Mutating a minibinder against a Chitinophaga response regulator

The target was a LytR/AlgR family response regulator transcription factor from Chitinophaga, possibly a single domain of it: MLTFQTPVPDIRDIAQMLEQLLKKQAYKERFAIKRGQTIISVPVQDIAYFFSRDKISYIKTHDGKEYYLSMSLGEIEKCVSPDYFFRATRQLIVSYPAIIRINVWWNGKLKLDLRPEHPATEIIISREKVAGFKAWLGE

The starting design was an 89-residue minibinder with four helices: HHFFANMSKAQKREFARELINELSPKAFRRLVIRFSAFLRRRKMPERALRLIRAVMSAEDSEIERLKSELFDEFGDEVAEFLEEVFRNQ

A model of the two together, with the target as the first chain:
């Protein structure tokens, strides 16, 4: 034996380790949507935000499509990456790229403008969530 | 994992380039999600936003070009990020 040291790993082996580390997060990468006889697969990167309306959860994609989900936002929040998504309100989980503008609002709150435009209400970050939201943004 | 031990800064940068170039388009998109968060923690939100929008809207045929652009703009930051990723194992 010329040496007892381990061989230097090939760059491709290290890249495979990196790919596995990037997958190792216990977060969903897609959502399966059942629509009658059809199953639609929506990758997480296509999702601009999740919202709740009348206790029903929906996906809004970056290209404007909406899909019904049978999961609560609380359940969704636990299974998506916090690097990409933030629980902005009780009715909204937003992806980082969906935020167009952040406006100062009264009483220490913030108002979000999203793309695609959220259909129902002003999106207000409560005072108690502002610090966490700013940290998540990199502000 | 201590792949960066005994590397100079220049060696870390070149090692990072080689690693990024080996990633599949899917893995590269995963990397960019996490790297965008890394940039935000480094107080670069505008640059992080431009990067993640460019990559997430890109087709697989564009990914090799985007890898090159990522490294041209963020080579040192990518090396630091990768070092952190492997260290936290």
């Amino acid at each position: 034996m010329l040496t007892f040291q381990t061989p230097v790993p090939d760059i491709r082996d290290i890249a495979q380790m990196l790919e596995q580390l990037l997958k190792k997060q216990a977060y969903k990468e897609r959502f399966a949507i059942k629509r009658g006889q059809t199953i639609i697969s929506v990758p997480v990167q296509d999702i601009a935000y999740f919202f709740s309306r009348d206790k029903i959860s929906y996906i809004k994609t970056h290209d404007g499509k909406e899909y019904y989900l049978s999961m609560s936002l609380g359940e969704i929040e636990k299974c998506v990456s916090p690097d990409y998504f933030f629980r902005a309100t009780r009715q909204l989980i937003v992806s980082y790229p969906a935020i167009i503008r952040i406006n100062v609002w009264w009483n220490g709150k913030l108002k979000l403008d999203l793309r695609p435009e959220h259909p129902a209400t002003e999106i207000i970050i409560s005072r108690e969530k502002v610090a966490g939201f700013k940290a998540w943004l990199g502000e | 994992h201590h792949f960066f031990a005994n590397m100079s800064k220049a060696q870390k940068r070149e090692f990072a380039r080689e690693l990024i170039n080996e990633l599949s388009p899917k893995a590269f998109r995963r990397l960019v999600i996490r790297f965008s968060a890394f940039l935000r923690r480094r107080k670069m939100p505008e640059r992080a936003l431009r990067l993640i929008r460019a990559v997430m809207s890109a087709e697989d045929s564009e990914i090799e070009r985007l890898k090159s652009e990522l490294f041209d703009e963020f080579g040192d930051e990518v090396a630091e990020f990768l070092e952190e990723v492997f260290r936290n194992q």

The site had two parts. A helical stretch of the target offered Ile11, Ile14, Leu18, Leu21 and Leu22 to binder helices 1, 2 and 4. A second patch, around target Asp83, Tyr84, Tyr96, Pro97 and Trp136, met binder helices 2 and 3. All structures and binding outcomes here were computed, and none was measured.

Trial 1 made I33D and L49F, which were predicted to leave a far poorer binder than the starting design. Binder Ile33 in helix 2 had rested on target Tyr84, and binder Leu49 in helix 3 on target Tyr96 and Pro97. The pose shifted: the aspartate met target Tyr27 and hydrogen-bonded to Ser81, while the phenylalanine lay against target Asp83. Added charge, added bulk or both may have dislodged the binder from the tyrosines.

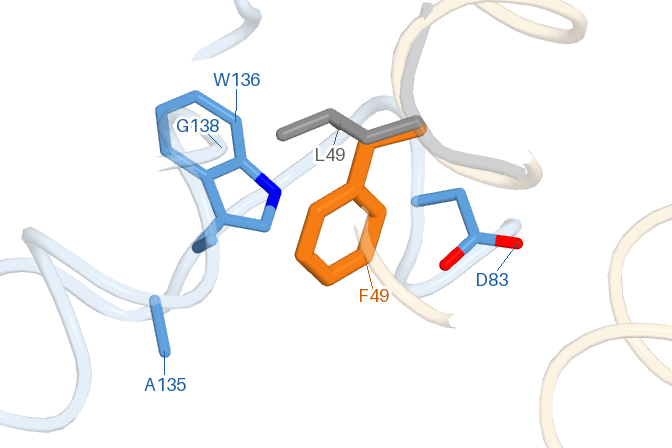
L49F near target Asp83, Trp136 and Gly138, with the old binder laid onto the new pose, the old side chain gray, the new one orange and target residues blue. Here and below, any dashes link polar atoms that lie close in one sampled model; only those that persist from model to model count as bonds in the text.

Trial 2 put E22Y and R40N in the binder: likely a far poorer binder than the best design so far. Binder Arg40 in helix 2 had hydrogen-bonded to the backbone of target Asp83 and Trp136 while lying against Tyr96 and Leu137. Asparagine, probably too short to span that gap, bonded only to target Asp83. In helix 1, the new tyrosine kept target Ile11 but lost Ala15.

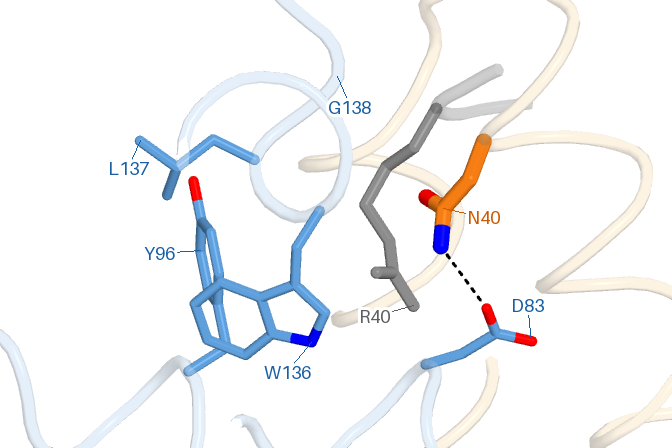
R40N among target Asp83, Tyr96, Trp136 and Leu137.

Trial 3 introduced F15L and E59P; relative to the best design so far, predicted binding improved. Binder Phe15 in helix 1 had covered target Ile11 and Ile14, whereas leucine only grazed Ile11. Binder loop position 59 had no lasting target contact with either side chain. The contacts did not explain the gain, though proline may have stiffened the loop. Both mutations were carried forward.

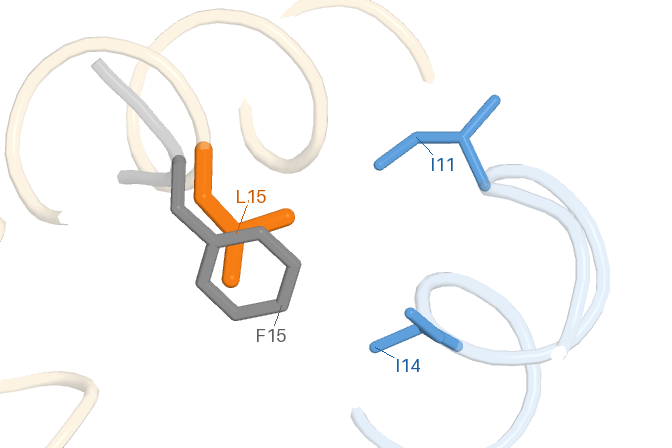
F15L beside target Ile11 and Ile14.

Trial 4 combined F3P, I20V, K43G and F71M, which in terms of modelled binding were a step backward from the best design so far. Binder Phe3, in the N-terminal loop, had touched target Pro9, Ile14 and Met17; proline reached only Ile14. Binder loop residue Lys43 had brushed target Gly138 and Glu139, and glycine brushed only Gly138. Binder positions 20 and 71 lay off the interface. No single cause could be picked out.

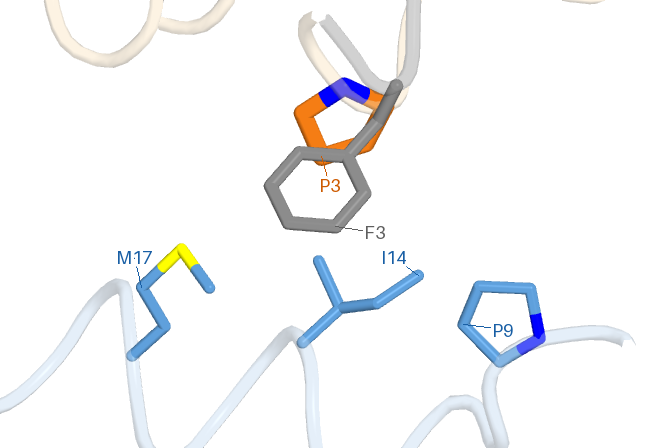
F3P beside target Pro9, Ile14 and Met17.

Trial 5 made E18Q, R29E, R40L and P45S, which were predicted to leave a much poorer binder than the best design so far. Binder Leu40 still touched target Tyr96, but its hydrocarbon side chain could not replace arginine's hydrogen bonds. In helix 3, binder Ser45 lost the backbone hydrogen bond that proline had made to target Tyr96. These losses seemed the likeliest causes, since binder Gln18 stayed on target Ile11 and binder position 29 gave up only a faint contact with target Gln45.

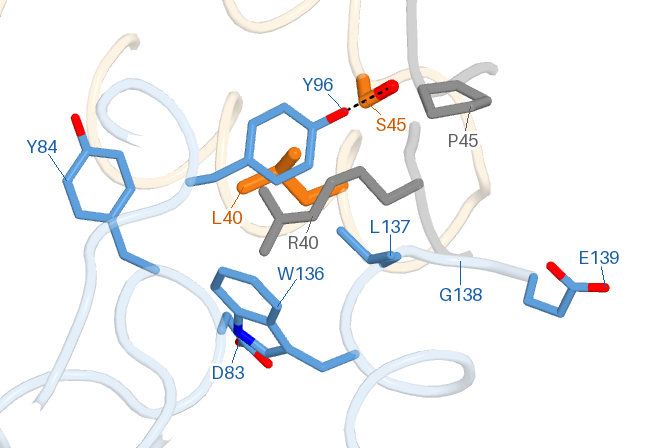
R40L and P45S near target Asp83, Tyr96, Trp136 and Gly138.

Trial 6 put F3Y, I33L, R40D and L49I in the binder: likely a far poorer binder than the best design so far. No reliable pose emerged, so the new contacts were unknown. R40D was the most drastic change chemically, placing a short acid where arginine had donated hydrogen bonds to the target backbone. Repulsion from target Asp83 was a plausible contributor.

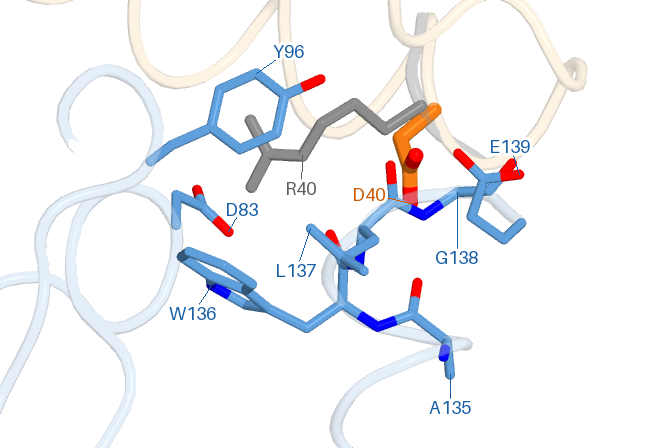
R40D near target Asp83, Tyr96 and Trp136, with the variant laid onto the earlier design's pose.

Trial 7 introduced L23T, R30W and R34S; relative to the best design so far, computed binding deteriorated. Binder loop residue Leu23 had leaned on target Leu18 and Glu19, and threonine held neither. In helix 2, binder Arg30 had lain along target Leu22 and Lys23 and formed a salt bridge with Glu29. Tryptophan merely touched that glutamate, and binder position 34 remained marginal. Removing a positive charge near target Lys23 apparently did not make up for the losses.

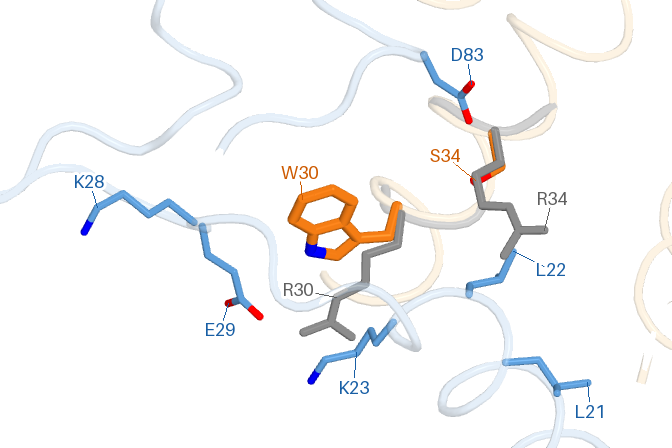
R30W and R34S near target Leu22, Lys23, Glu29 and Asp83.

Trial 8 combined L19Q, L49F and R53Q, a large step backward in predicted binding from the best design so far. Binder Leu19 in helix 1 had sat against target Ile11, Ile14 and Ala15. Glutamine kept only Ile14, which in turn lost binder Phe3 and Phe86. Binder Phe49 and Gln53 preserved their predecessors' contacts, so a polar amide in the hydrophobic cluster was a reasonable suspect, though not an isolated one.

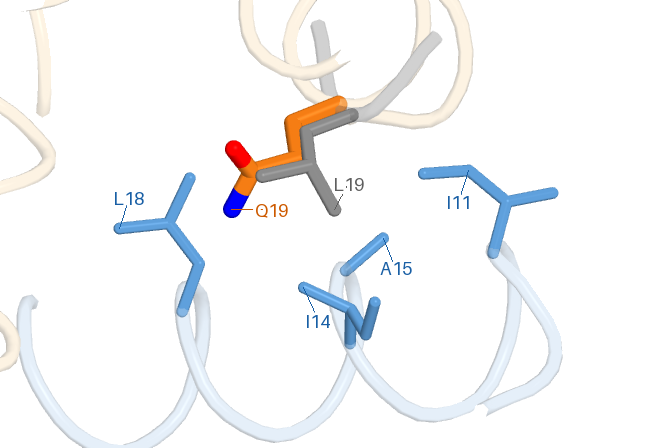
L19Q among target Ile11, Ile14, Ala15 and Leu18.

Trial 9 made F3P, K26A, L66G and L82I, which were predicted to leave a better binder than the best design so far. Binder Pro3 again reached only target Ile14, and binder position 26 lost a salt bridge to target Glu29. In helix 4, binder Ile82 stayed on target Leu18, while position 66 remained off the interface. Elsewhere, binder Ile33 gained target Asp83 and binder Ile52 gained target Pro97, although binder Leu23 left target Leu18. Closer seating on the second patch may have outweighed the losses. All four mutations were kept.

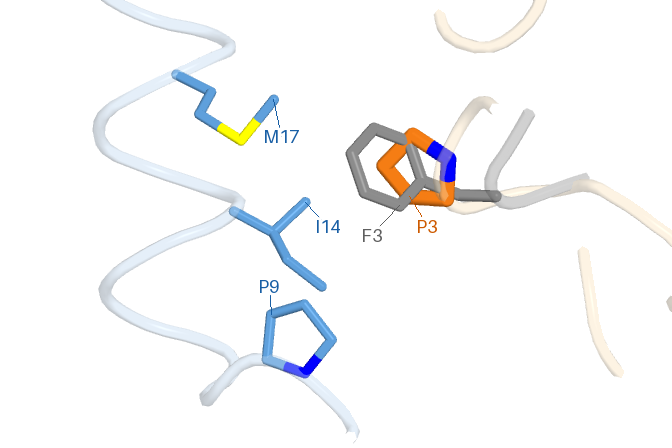
F3P beside target Pro9, Ile14 and Met17.

Trial 10 put I20V, S57P and F71M in the binder: likely a better binder than the best design so far. These positions, in helix 1, a loop and helix 4, had no stable target contact before or after. Binder Ala48 newly met target Tyr96, suggesting an indirect effect, and all three mutations were kept. Of the trial 4 mutations, only K43G had not reappeared in an improved design, which cast suspicion on it, although the backgrounds differed.

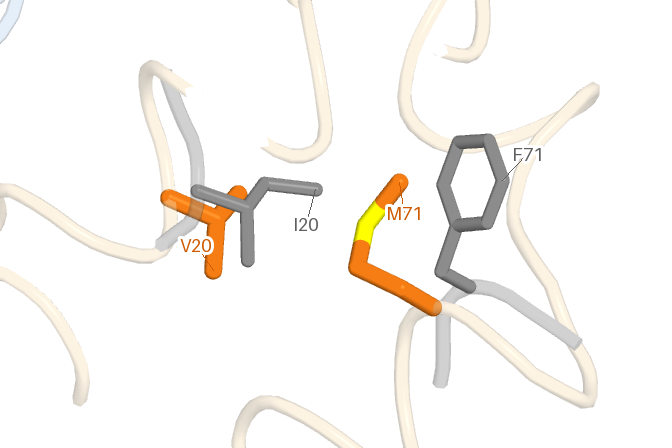
I20V and F71M, with no target residue near enough to be drawn.

Trial 11 introduced L19V, L49N and R53F; relative to the best design so far, predicted binding deteriorated sharply. Binder Val19 retained target Ile14 and Ala15. Binder Asn49, however, scarcely reached target Tyr96, where leucine had covered both Tyr96 and Pro97. Binder Phe53 touched target Pro97 without arginine's hydrogen bond to its backbone. Binder Arg40 also traded its bond to target Asp83 for one to Tyr96. The damage appeared to centre on the second patch.

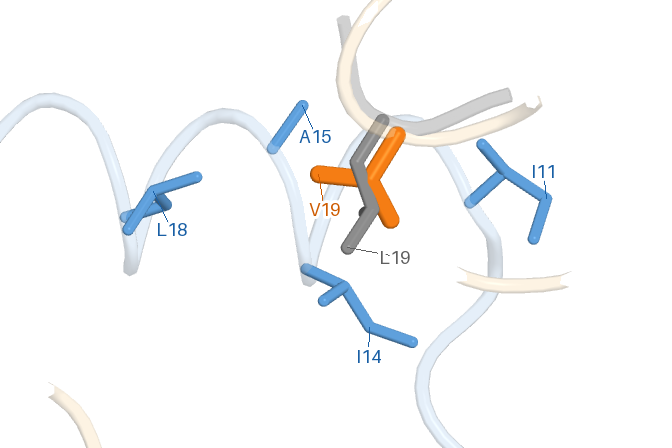
L19V among target Ile11, Ile14, Ala15 and Leu18.

Trial 12 combined L19W and I52L, a step backward in expected binding from the best design so far. Binder Trp19 gained target Ile11 but lost Ala15. In helix 3, binder Leu52 kept target Tyr84 and Tyr96 but lost Pro97, and binder Ala48 left target Tyr96. A new salt bridge from binder Glu22 to target Arg12 did not rescue the design. Both replacements were hydrophobic, so shape probably mattered.

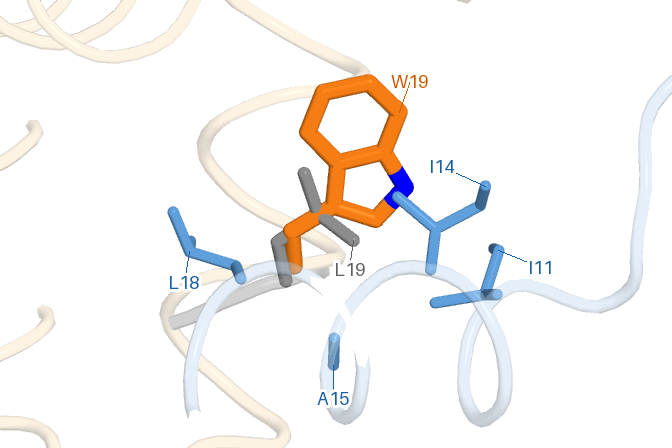
L19W among target Ile11, Ile14, Ala15 and Leu18.

Trial 13 made L19I, L23F, R29K and R40V, which were predicted to leave a far poorer binder than the best design so far. The variant could not be placed with confidence. The first three positions had touched target Ile14 and Ala15, Glu19, and Gln45, respectively, and broadly kept their chemistry. Valine could supply neither the reach nor the hydrogen bonds of binder Arg40, making it the leading suspect.

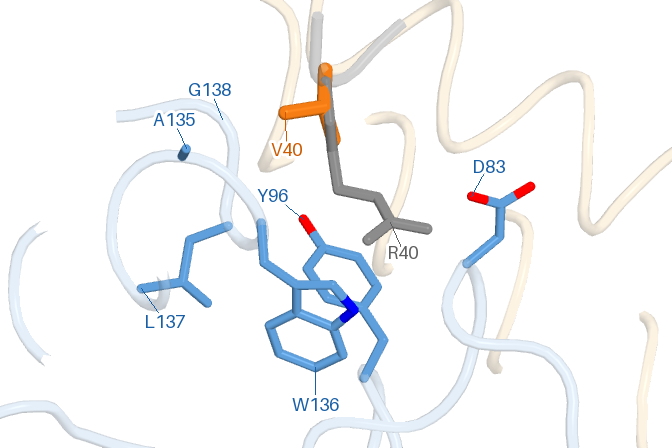
R40V near target Asp83, Tyr96 and Trp136, with the variant laid onto the earlier design's pose.

Trial 14 put L31K and R40F in the binder: likely a much poorer binder than the best design so far. Its position on the target was uncertain. Lysine brought a charge to where binder Leu31 in helix 2 had met target Leu22, and phenylalanine offered bulk without arginine's hydrogen-bond donors. Either could have been costly.

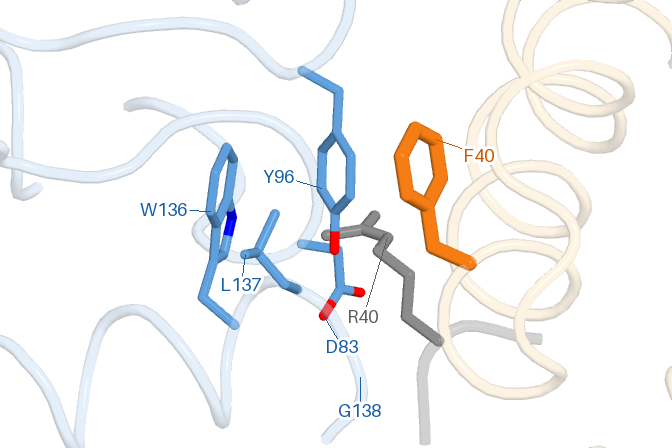
R40F near target Asp83, Tyr96, Trp136 and Leu137.

Trial 15 introduced P3S, R40L, L49F and R53A; relative to the best design so far, modelled binding deteriorated greatly. There was no dependable structure to inspect. Binder Arg40 and Arg53 had both hydrogen-bonded to the target backbone, which their replacement side chains could not do. Altered packing of binder position 3 on target Ile14, or position 49 on target Tyr96 and Pro97, may have added to the loss.

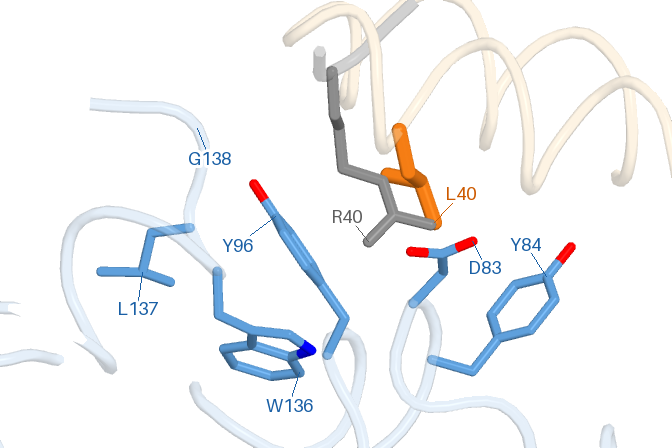
R40L near target Asp83, Tyr84, Tyr96 and Trp136.

Trial 16 combined R40Q, M56Q and I82K, a large step backward in predicted binding from the best design so far. Again the pose was unresolved. Glutamine could donate hydrogen bonds, but lacked the length and charge of binder Arg40. Binder Met56 had rested on target Gln45, and binder Ile82 on target Leu18, a probably unwelcoming neighbour for lysine.

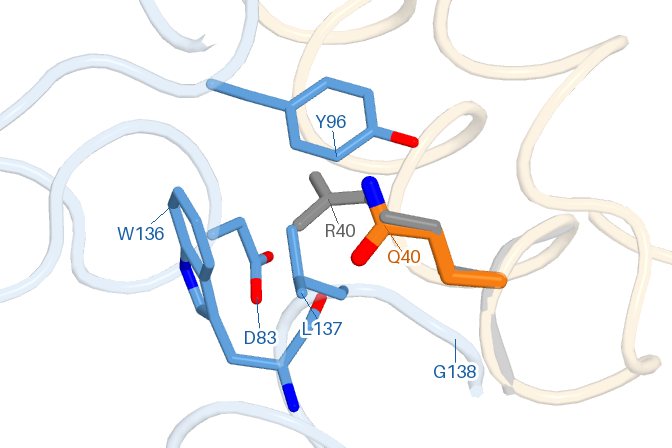
R40Q near target Asp83, Tyr96 and Trp136, with the variant laid onto the earlier design's pose.

Trial 17 made S24G, A27V, K43E and P45Y, which were predicted to leave a far poorer binder than the best design so far. Binder Gly24 lost the backbone hydrogen bond to target Glu19, and binder Leu23 also left that glutamate, though binder Val27 stayed on it. Binder Tyr45 lost proline's backbone bond to target Tyr96 and its contact with Gly138, while binder Glu43 no longer brushed the target. Changed local backbone geometry may have loosened both parts of the site.

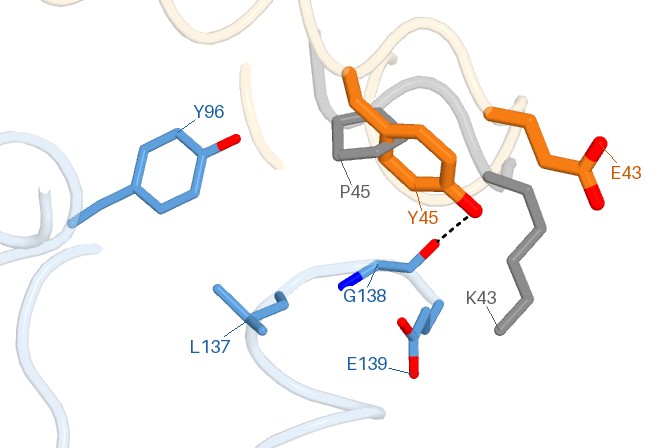
P45Y and K43E near target Tyr96, Leu137, Gly138 and Glu139.

The best design overall came from trial 10 and carried F3P, F15L, I20V, K26A, S57P, E59P, L66G, F71M and L82I. Its interface was modelled with confidence, and it was predicted to bind far better than the start.

Final sequence: HHPFANMSKAQKRELARELVNELSPAAFRRLVIRFSAFLRRRKMPERALRLIRAVMPAPDSEIERGKSELMDEFGDEVAEFIEEVFRNQ

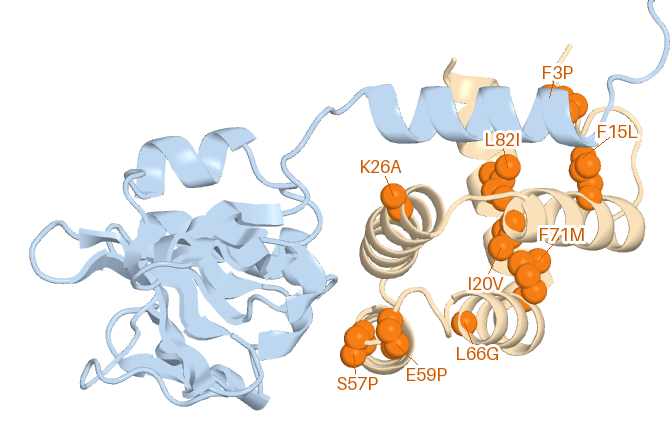
The whole final complex, with the target pale blue, the binder pale orange and side chains that differ from the start as orange spheres.

The predictions favored a binder that held both parts of the site. At the second patch, they favored arginine at binder position 40, long enough to bridge the backbone of target Asp83 and Trp136. Every variant lacking it fared far worse, although each carried other mutations too. Around it they favored aliphatic binder residues Ile33, Leu49 and Ile52 over target Tyr84, Tyr96 and Pro97, with binder Pro45 and Arg53 supplying hydrogen bonds to target Tyr96 and Pro97.

Along the target's helical stretch, they favored hydrophobic binder residues Leu19, Leu31, Ile82, Val85 and Phe86, edged by binder Ser24 bonding to target Glu19 and binder Arg30 pairing with target Glu29. The gains came from groups of mostly peripheral mutations, including loop prolines, that left this core largely intact. The predictions argued against replacing binder Arg40, putting polar or charged side chains at binder positions 19, 31, 33, 49 or 82, and adding aromatic bulk at 19, 45 or 49, though all of these were tested only in combination.